The surface that the binder covered belongs to a DinB superfamily protein from Gammaproteobacteria, possibly a single domain of it. Its helices and an adjoining loop present a patch of tryptophans and leucines, bordered by charged and polar side chains.

The target sequence: MTVIEQNLHQLDLIRLILRQVQPEHYRQVKDWPGEPSVGKHIRHVLDHYQQLWLASDSQQLDYRLRLRDEGTQSDPQKALHWIERLQTWLQCLEADELDTQLSYQFAEGTTFTSLQRELDFVASHAVHHLALIHAMLEPWGYPWPEEAGVHSSTREYHKRCAP

The starting design, a 75-residue minibinder: MEFKNPKDALEALKKVIDKIEKGKKYTEKEFDQMALDFRDYYTDNKKDFSADEKKEFLGLLKKLNKLRDSHPFKN

Folding the sequences together gives this model.
């Protein structure tokens, strides 16, 4: 599975969740202070894709810089609409664009990375947040794709080892 | 917000930044919606931007986003 296919797959899993989730559950924060909502986890994932999309053109990447898209945090339909645009971007990437060099900002300075490496990172980042969202949605009994929140290599292993 | 072409969007973004730097106050919702409107125009129309226009527009959008951190939002 290519890095583009990995990211399209993670966004497809997020879309499945967004189509099922009730808006009130999407926005709900736990009783626990500082616990983010499902919507906040989704927005955090989508903000990384947004920054990477813009960086693919500017060649300057900083995931800490973000636009405040309250709509994607509060409304599953707005998140779905934004994901469609992200997936269109990913589907239009050419293989040679994956080698695009990006400058990446640290607190201690600047380093260099590639679009391919960052696409691998944001796919793994999405897997992590899907696992957290799964734990948050489980008490409400939502059906859950077995593969969500599990890295693709781990998912392949589970299939081979299932009885 | 609607823009006719990349030059129009660039001019509008420059004007918004200039107004903010000169003390114009927006509500938080207005500020964020403007930033998203500029982002959405760019992502929907990036094929119409020249390489120089992309660099300039994305630099200005980053500047607008940084100006948010200290903006004295209207109530």
């Amino acid at each position: 599975m290519t890095v583009i296919e990995q990211n399209l797959h993670q966004l497809d899993l997020i879309r499945l969740i967004l189509r099922q989730v009730q808006p009130e559950h999407y926005r709900q924060v736990k009783d626990w202070p500082g616990e983010p909502s499902v919507g906040k986890h989704i927005r955090h994932v989508l903000d990384h894709y947004q920054q990477l999309w813009l960086a693919s053109d500017s060649q300057q990447l900083d995931y800490r810089l973000r636009l405040r898209d309250e709509g994607t945090q509060s409304d599953p339909q707005k998140a779905l609409h934004w994901i469609e645009r992200l997936q269109t971007w990913l589907q239009c990437l050419e293989a040679d664009e994956l080698d695009t060099q990006l400058s990446y900002q640290f607190a201690e300075g600047t380093t260099f990375t590639s679009l391919q490496r960052e696409l691998d990172f944001v796919a793994s980042h999405a897997v992590h947040h899907l696992a957290l969202i799964h734990a948050m949605l489980e008490p409400w009994g939502y059906p859950w794709p077995e593969e969500a929140g599990v890295h693709s290599s781990t998912r392949e292993y589970h299939k081979r080892c299932a009885p | 917000m609607e823009f006719k072409n990349p030059k129009d969007a660039l001019e509008a973004l420059k004007k918004v930044i200039d107004k903010i730097e000169k003390g114009k106050k927006y509500t938080e919702k207005e500020f964020d919606q403007m930033a998203l409107d500029f982002r959405d125009y760019y992502t929907d129309n990036k094929k119409d931007f020249s390489a120089d226009e992309k660099k300039e527009f994305l630099g200005l959008l980053k500047k607008l986003n940084k100006l948010r951190d200290s903006h004295p939002f209207k109530n």

All structures and binding outcomes here came from computation rather than measurement.

The binder initially met the target with its second and third helices. Helix 2 lay across the target's W53, L54 and W82 and formed salt bridges with D57, D69 and R85, while helix 3 reached the target's loop around R66 and L67. Every mutation was made in the binder, and each candidate was compared with its parent sequence, the best design up to that point.

## Candidate 1

With N65K/K66L, computed binding went down sharply. In the parent sequence, these helix 3 residues held neighbouring parts of the target: N65 hydrogen-bonded to the backbone of R66 and touched L67, while K66 rested on L65. The candidate could not be placed reliably, so its new contacts were unknown.

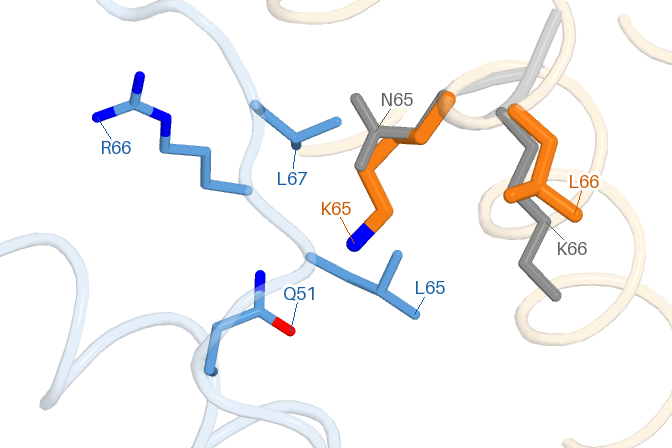
N65K/K66L is overlaid on the parent's pose, with old side chains in gray, new ones in orange, and the target's Q51, L65, R66 and L67 in blue. Throughout, dashed lines are the polar contacts of just the one model drawn; some don't hold up in repeat predictions, and the text doesn't count them.

## Candidate 2

R39L/N65S was predicted to bind far more weakly, and no dependable pose emerged. R39, on helix 2, had hydrogen-bonded to the target's Q50, paired with D69 and lain against L67 and W82. Leucine can make neither polar interaction, a plausible cost, although serine's shorter reach at position 65 may also have mattered.

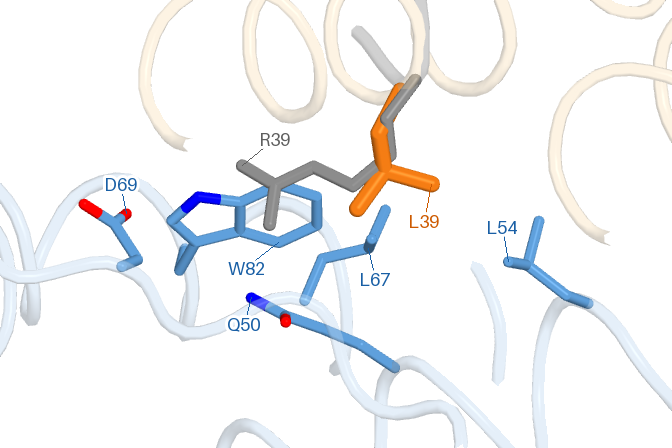
R39L is shown with the target's Q50, L54, L67, D69 and W82.

## Candidate 3

D40E/L58E brought a large drop in computed binding and left the binding mode uncertain. D40, on helix 2, had paired with the target's R85, and L58, on helix 3, had packed against the target's L54, D57 and S58. Glutamate at 58 probably put like charges together near D57, though lengthening the acid at 40 could have contributed.

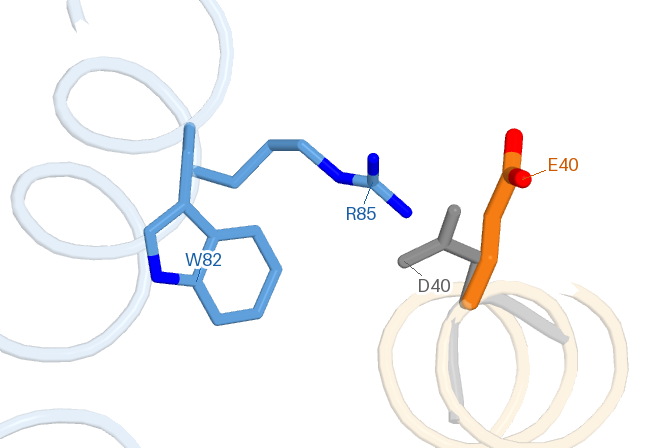
D40E is superimposed on the parent's pose near the target's W82 and R85.

## Candidate 4

Computed binding went up with T43L/N65K. On helix 2, T43 had touched only the target's W53, whereas leucine reached W53, L54 and W82, suggesting a better fit to that hydrophobic patch. K65 traded the backbone bond to the target's R66 for a hydrogen bond to Q51, and lay along the target's L65 and L67. Meanwhile, the binder's D40 lost its salt bridge to R85 and came near the target's like-charged D69.

Both mutations were carried into the new parent sequence. Since N65K also appeared in candidate 1, its effect may depend on the mutation accompanying it.

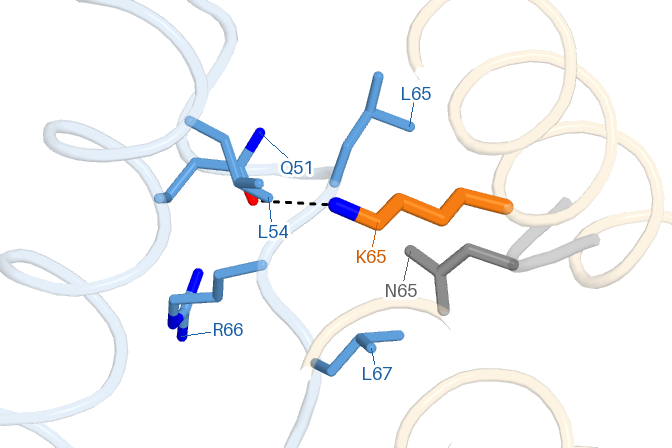
N65K is shown among the target's Q51, L54, L65, R66 and L67.

## Candidate 5

L36G/L58Y was predicted to bind much more weakly. Glycine gave up the packing of helix 2's L36 against the target's L67 and D69, and it also tends to destabilize helices. Tyrosine at 58 exchanged contact with the target's D57 for packing and a backbone hydrogen bond at Q60. New salt bridges appeared elsewhere, but evidently did not compensate.

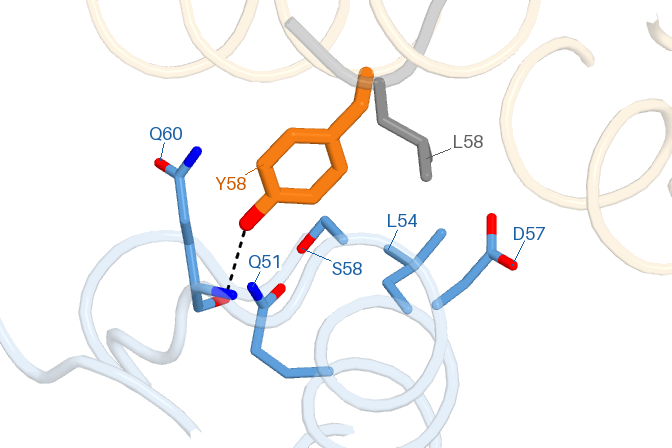
L58Y appears beside the target's Q51, L54, D57, S58 and Q60.

## Candidate 6

For Y42N/K46Y, computed binding fell steeply, with no trustworthy placement of the binder. Both helix 2 residues had engaged the target's D57, Y42 by a hydrogen bond and K46 by a salt bridge, and the ring of Y42 had also covered L54. Losing the ring at one position and the charge at the other probably undid that arrangement.

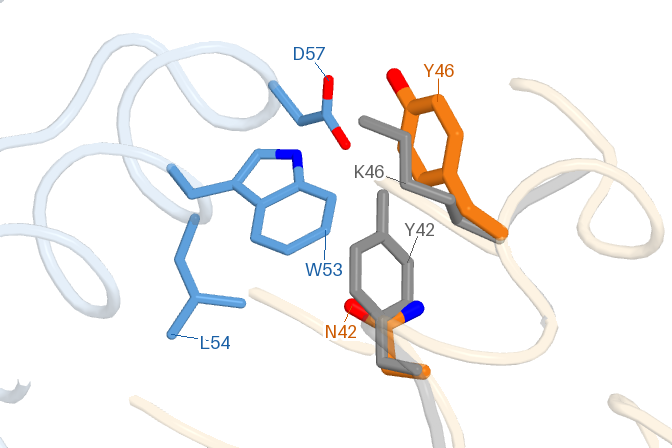
Y42N/K46Y is laid over the parent's pose, with the target's W53, L54 and D57.

## Candidate 7

L36V/D40T was predicted to bind more tightly. The smaller valine kept contact with the target's D69 but let go of L67. Threonine removed a negative charge near D69 and packed on the target's W82, which the binder's R39 also regained. The binder's E28 formed a salt bridge with the target's R68, while K65 lost its bond to Q51. Relief of charge repulsion was a plausible explanation, though the mutations came together. This candidate became the parent sequence.

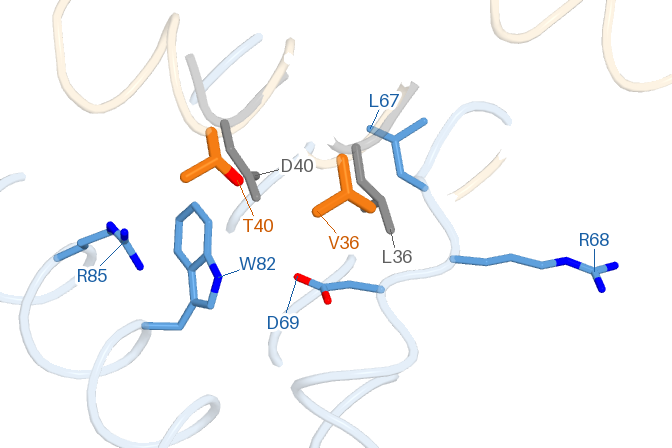
L36V/D40T is shown with the target's L67, R68, D69, W82 and R85.

## Candidate 8

Computed binding went down with E2T/T40D. Position 2, in a loop, had no lasting target contact in either form. The restored aspartate at 40 still touched the target's W82 but again sat near D69, and the binder's R39 lost its W82 contact. That made the aspartate the likelier cause, supporting a preference for an uncharged residue here.

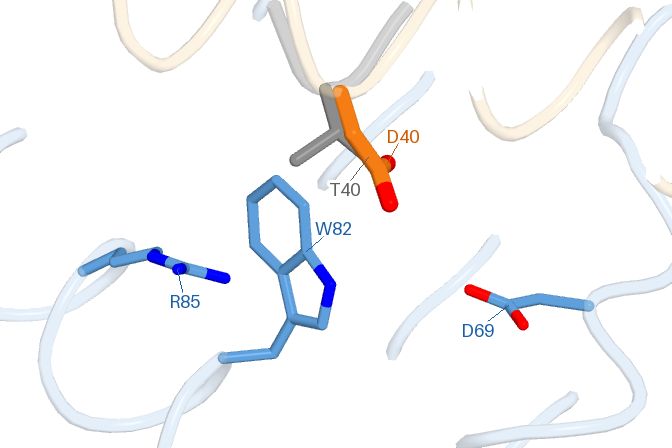
T40D is shown near the target's D69, W82 and R85.

## Candidate 9

E11D/K74L left computed binding about the same. Position 11 in helix 1 and position 74 in the terminal loop made no steady contact with the target before or after, consistent with the lack of effect.

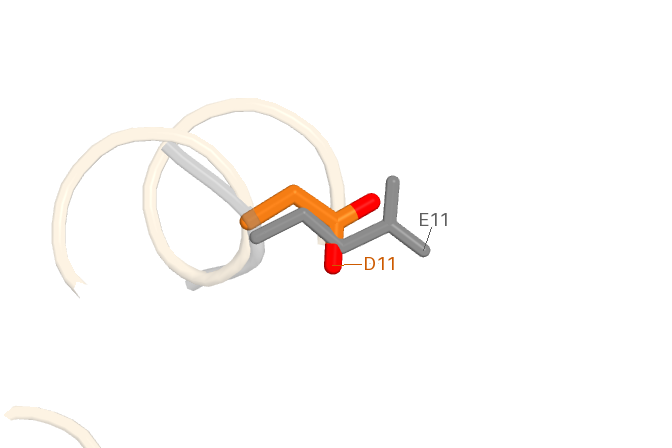
E11D is shown, with no target residue near enough to draw.

## Candidate 10

With A12Q/K62Q, predicted binding was essentially unchanged. Position 12, in helix 1, stayed off the interface. On helix 3, glutamine lost K62's hydrogen bond to the target's Q60 but kept its packing on the target's L65, and the binder's K65 recovered its bond to Q51. The Q60 bond therefore seemed dispensable, or offset by that gain. The parent sequence was retained.

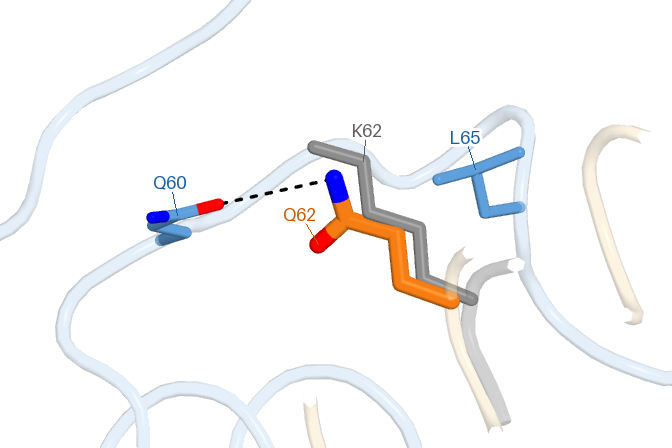
K62Q appears with the target's Q60 and L65.

## Candidate 11

V36Q/T40V sent computed binding down a long way. Valine at 40 still packed on the target's W82, and glutamine at 36 added hydrogen bonds to the target's Q50 and D69. However, the binder's R39 lost its D69 salt bridge and W82 contact while gaining a bond to Q51, and E28 lost its pairing with the target's R68. Glutamine may have competed with R39 for its partners, so that extra hydrogen bonds came at the expense of an existing network.

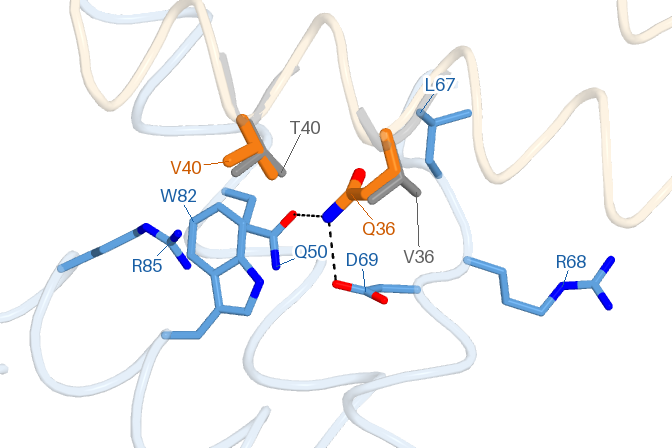
V36Q/T40V is shown among the target's Q50, L67, R68, D69, W82 and R85.

## Candidate 12

L58M/K62R, both in helix 3, was predicted to bind far more weakly. Methionine kept contact with the target's S58 and shifted from D57 to L54, while arginine reproduced lysine's contacts with the target's Q60 and L65. Such modest differences did not explain the size of the loss.

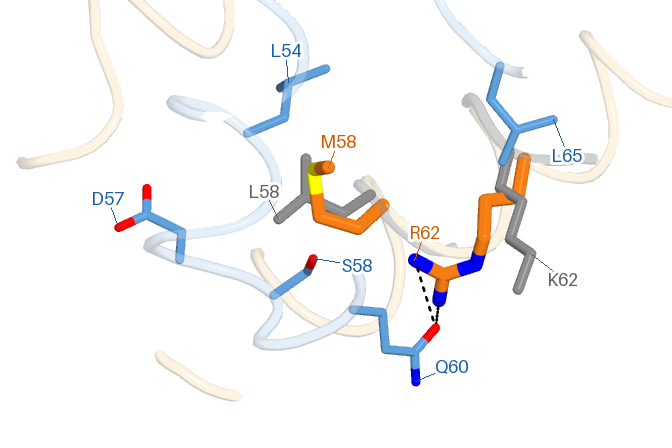
L58M/K62R is shown with the target's L54, D57, S58, Q60 and L65.

## Candidate 13

A large fall in computed binding followed Y42D/K65R, and the complex could not be modelled with confidence. Aspartate replaced a ring that had packed on the target's L54 and D57, putting an acid where D57 had accepted a hydrogen bond. Repulsion seemed likely, but arginine might also have fitted poorly where lysine had lain on the target's L65 and L67.

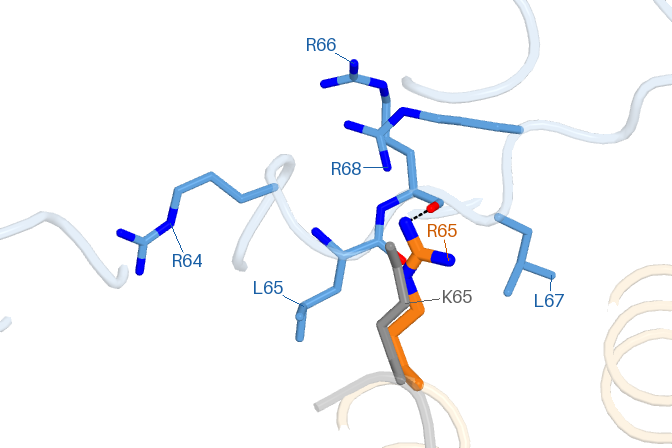
K65R is shown beside the target's R64, L65, R66, L67 and R68.

## Candidate 14

Computed binding held roughly level with T40N/L43V. Asparagine, uncharged like threonine, kept the contact with the target's W82. Valine still reached the target's W53 and W82 but not L54, which the binder's L58 now touched, perhaps making up the difference. The parent sequence stayed as it was.

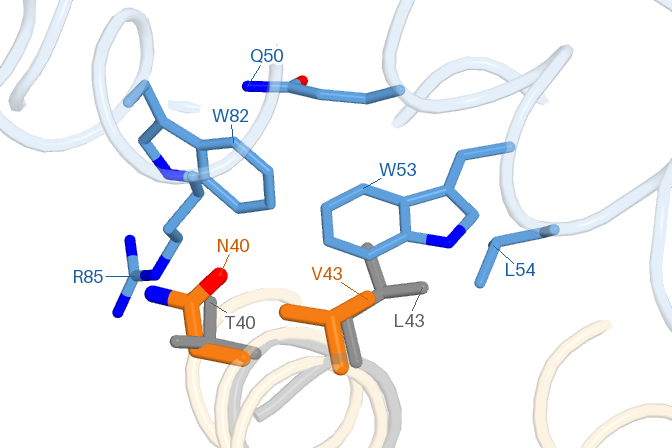
T40N/L43V appears with the target's Q50, W53, L54, W82 and R85.

## Candidate 15

D44S/K65A was predicted to bind more weakly. On helix 2, serine reduced a salt bridge and packing with the target's R85 to a hydrogen bond. Alanine at 65 kept contact with the target's L65 but no longer reached L67, and the binder's R39 came off W82. Either shortened side chain could have accounted for the decline.

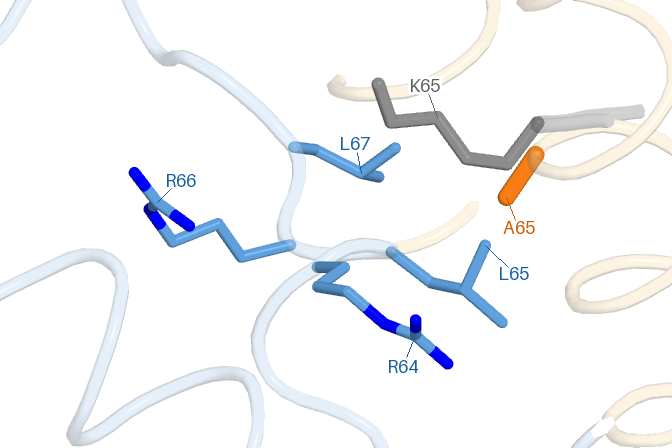
K65A is shown with the target's R64, L65, R66 and L67.

## Candidate 16

K62L/R68D, on helix 3, lowered computed binding. Leucine only grazed the target's Q60 and L65, both of which lysine had engaged. The binder's R68 had packed against the target's R68 despite their like charges, and aspartate, although opposite in charge, made no lasting contact at all. Both replacements may simply have been too short.

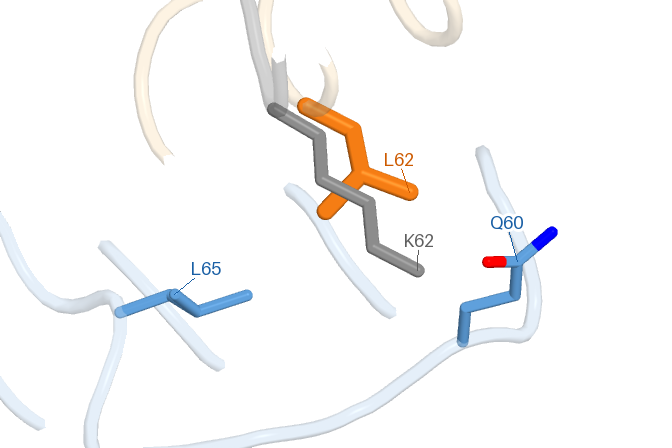
K62L is shown near the target's Q60 and L65.

## Candidate 17

With A35M/K65N, computed binding went down markedly. Methionine, on helix 2, touched the target's L67 as alanine had. Asparagine at 65 hydrogen-bonded to the backbone of the target's L65 but lost L67. The binder's K62 also left the target's L65, and E28 lost its salt bridge, suggesting that the added bulk at 35 or the shorter residue at 65 had disturbed the fit.

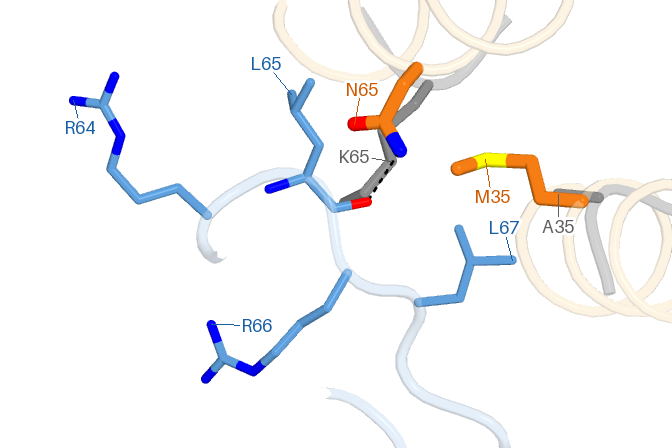
A35M/K65N appears beside the target's R64, L65, R66 and L67.

## Candidate 18

L43M/L61V was predicted to bind more weakly. Methionine retained all of leucine's partners, the target's W53, L54 and W82, while valine on helix 3 lost only a marginal contact with L54. The contacts offered little explanation, though methionine's flexibility may have carried a cost.

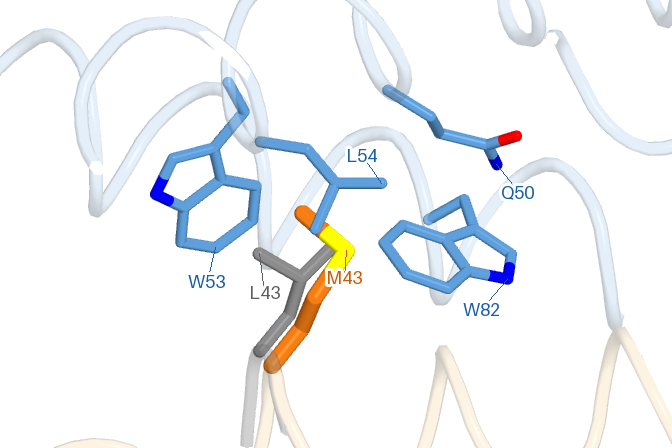
L43M is shown with the target's Q50, W53, L54 and W82.

## The resulting design

The best design overall was candidate 7, carrying L36V/D40T/T43L/N65K. It was predicted to bind far more tightly than the starting design, with a confidently modelled interface.

Its sequence: MEFKNPKDALEALKKVIDKIEKGKKYTEKEFDQMAVDFRTYYLDNKKDFSADEKKEFLGLLKKLKKLRDSHPFKN

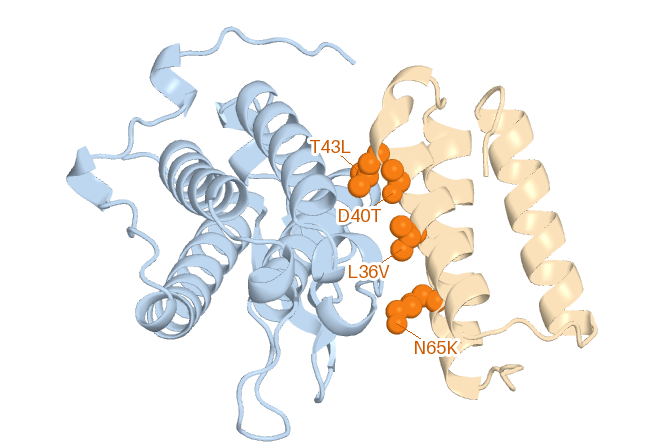
The final complex is shown with the target in pale blue, the binder in pale orange, and side chains that differ from the start as orange spheres.

## What this target wanted

Because mutations came in pairs, preferences at single positions remained inferences. On the binder's helix 2, the predictions favored a branched hydrophobic residue at 43 against the target's W53 and W82, and an uncharged one at 40, with leucine and threonine in the best design and valine and asparagine tolerated together. They favored keeping R39 for the target's Q50 and D69, with small nonpolar neighbours at 35 and 36. Around the patch, they favored Y42 and K46 facing the target's D57, and D44 facing R85.

On helix 3, they favored leucine at 58 and long side chains at 62 and 65 lying along the target's L65 and L67: lysine or glutamine at 62, and lysine at 65. Length alone was not enough, as candidates with arginine at either position fared badly.

The predictions argued against binder acids near the target's D57 or D69, glycine or glutamine at 36, and new hydrogen bonds gained at the expense of established packing and salt bridges.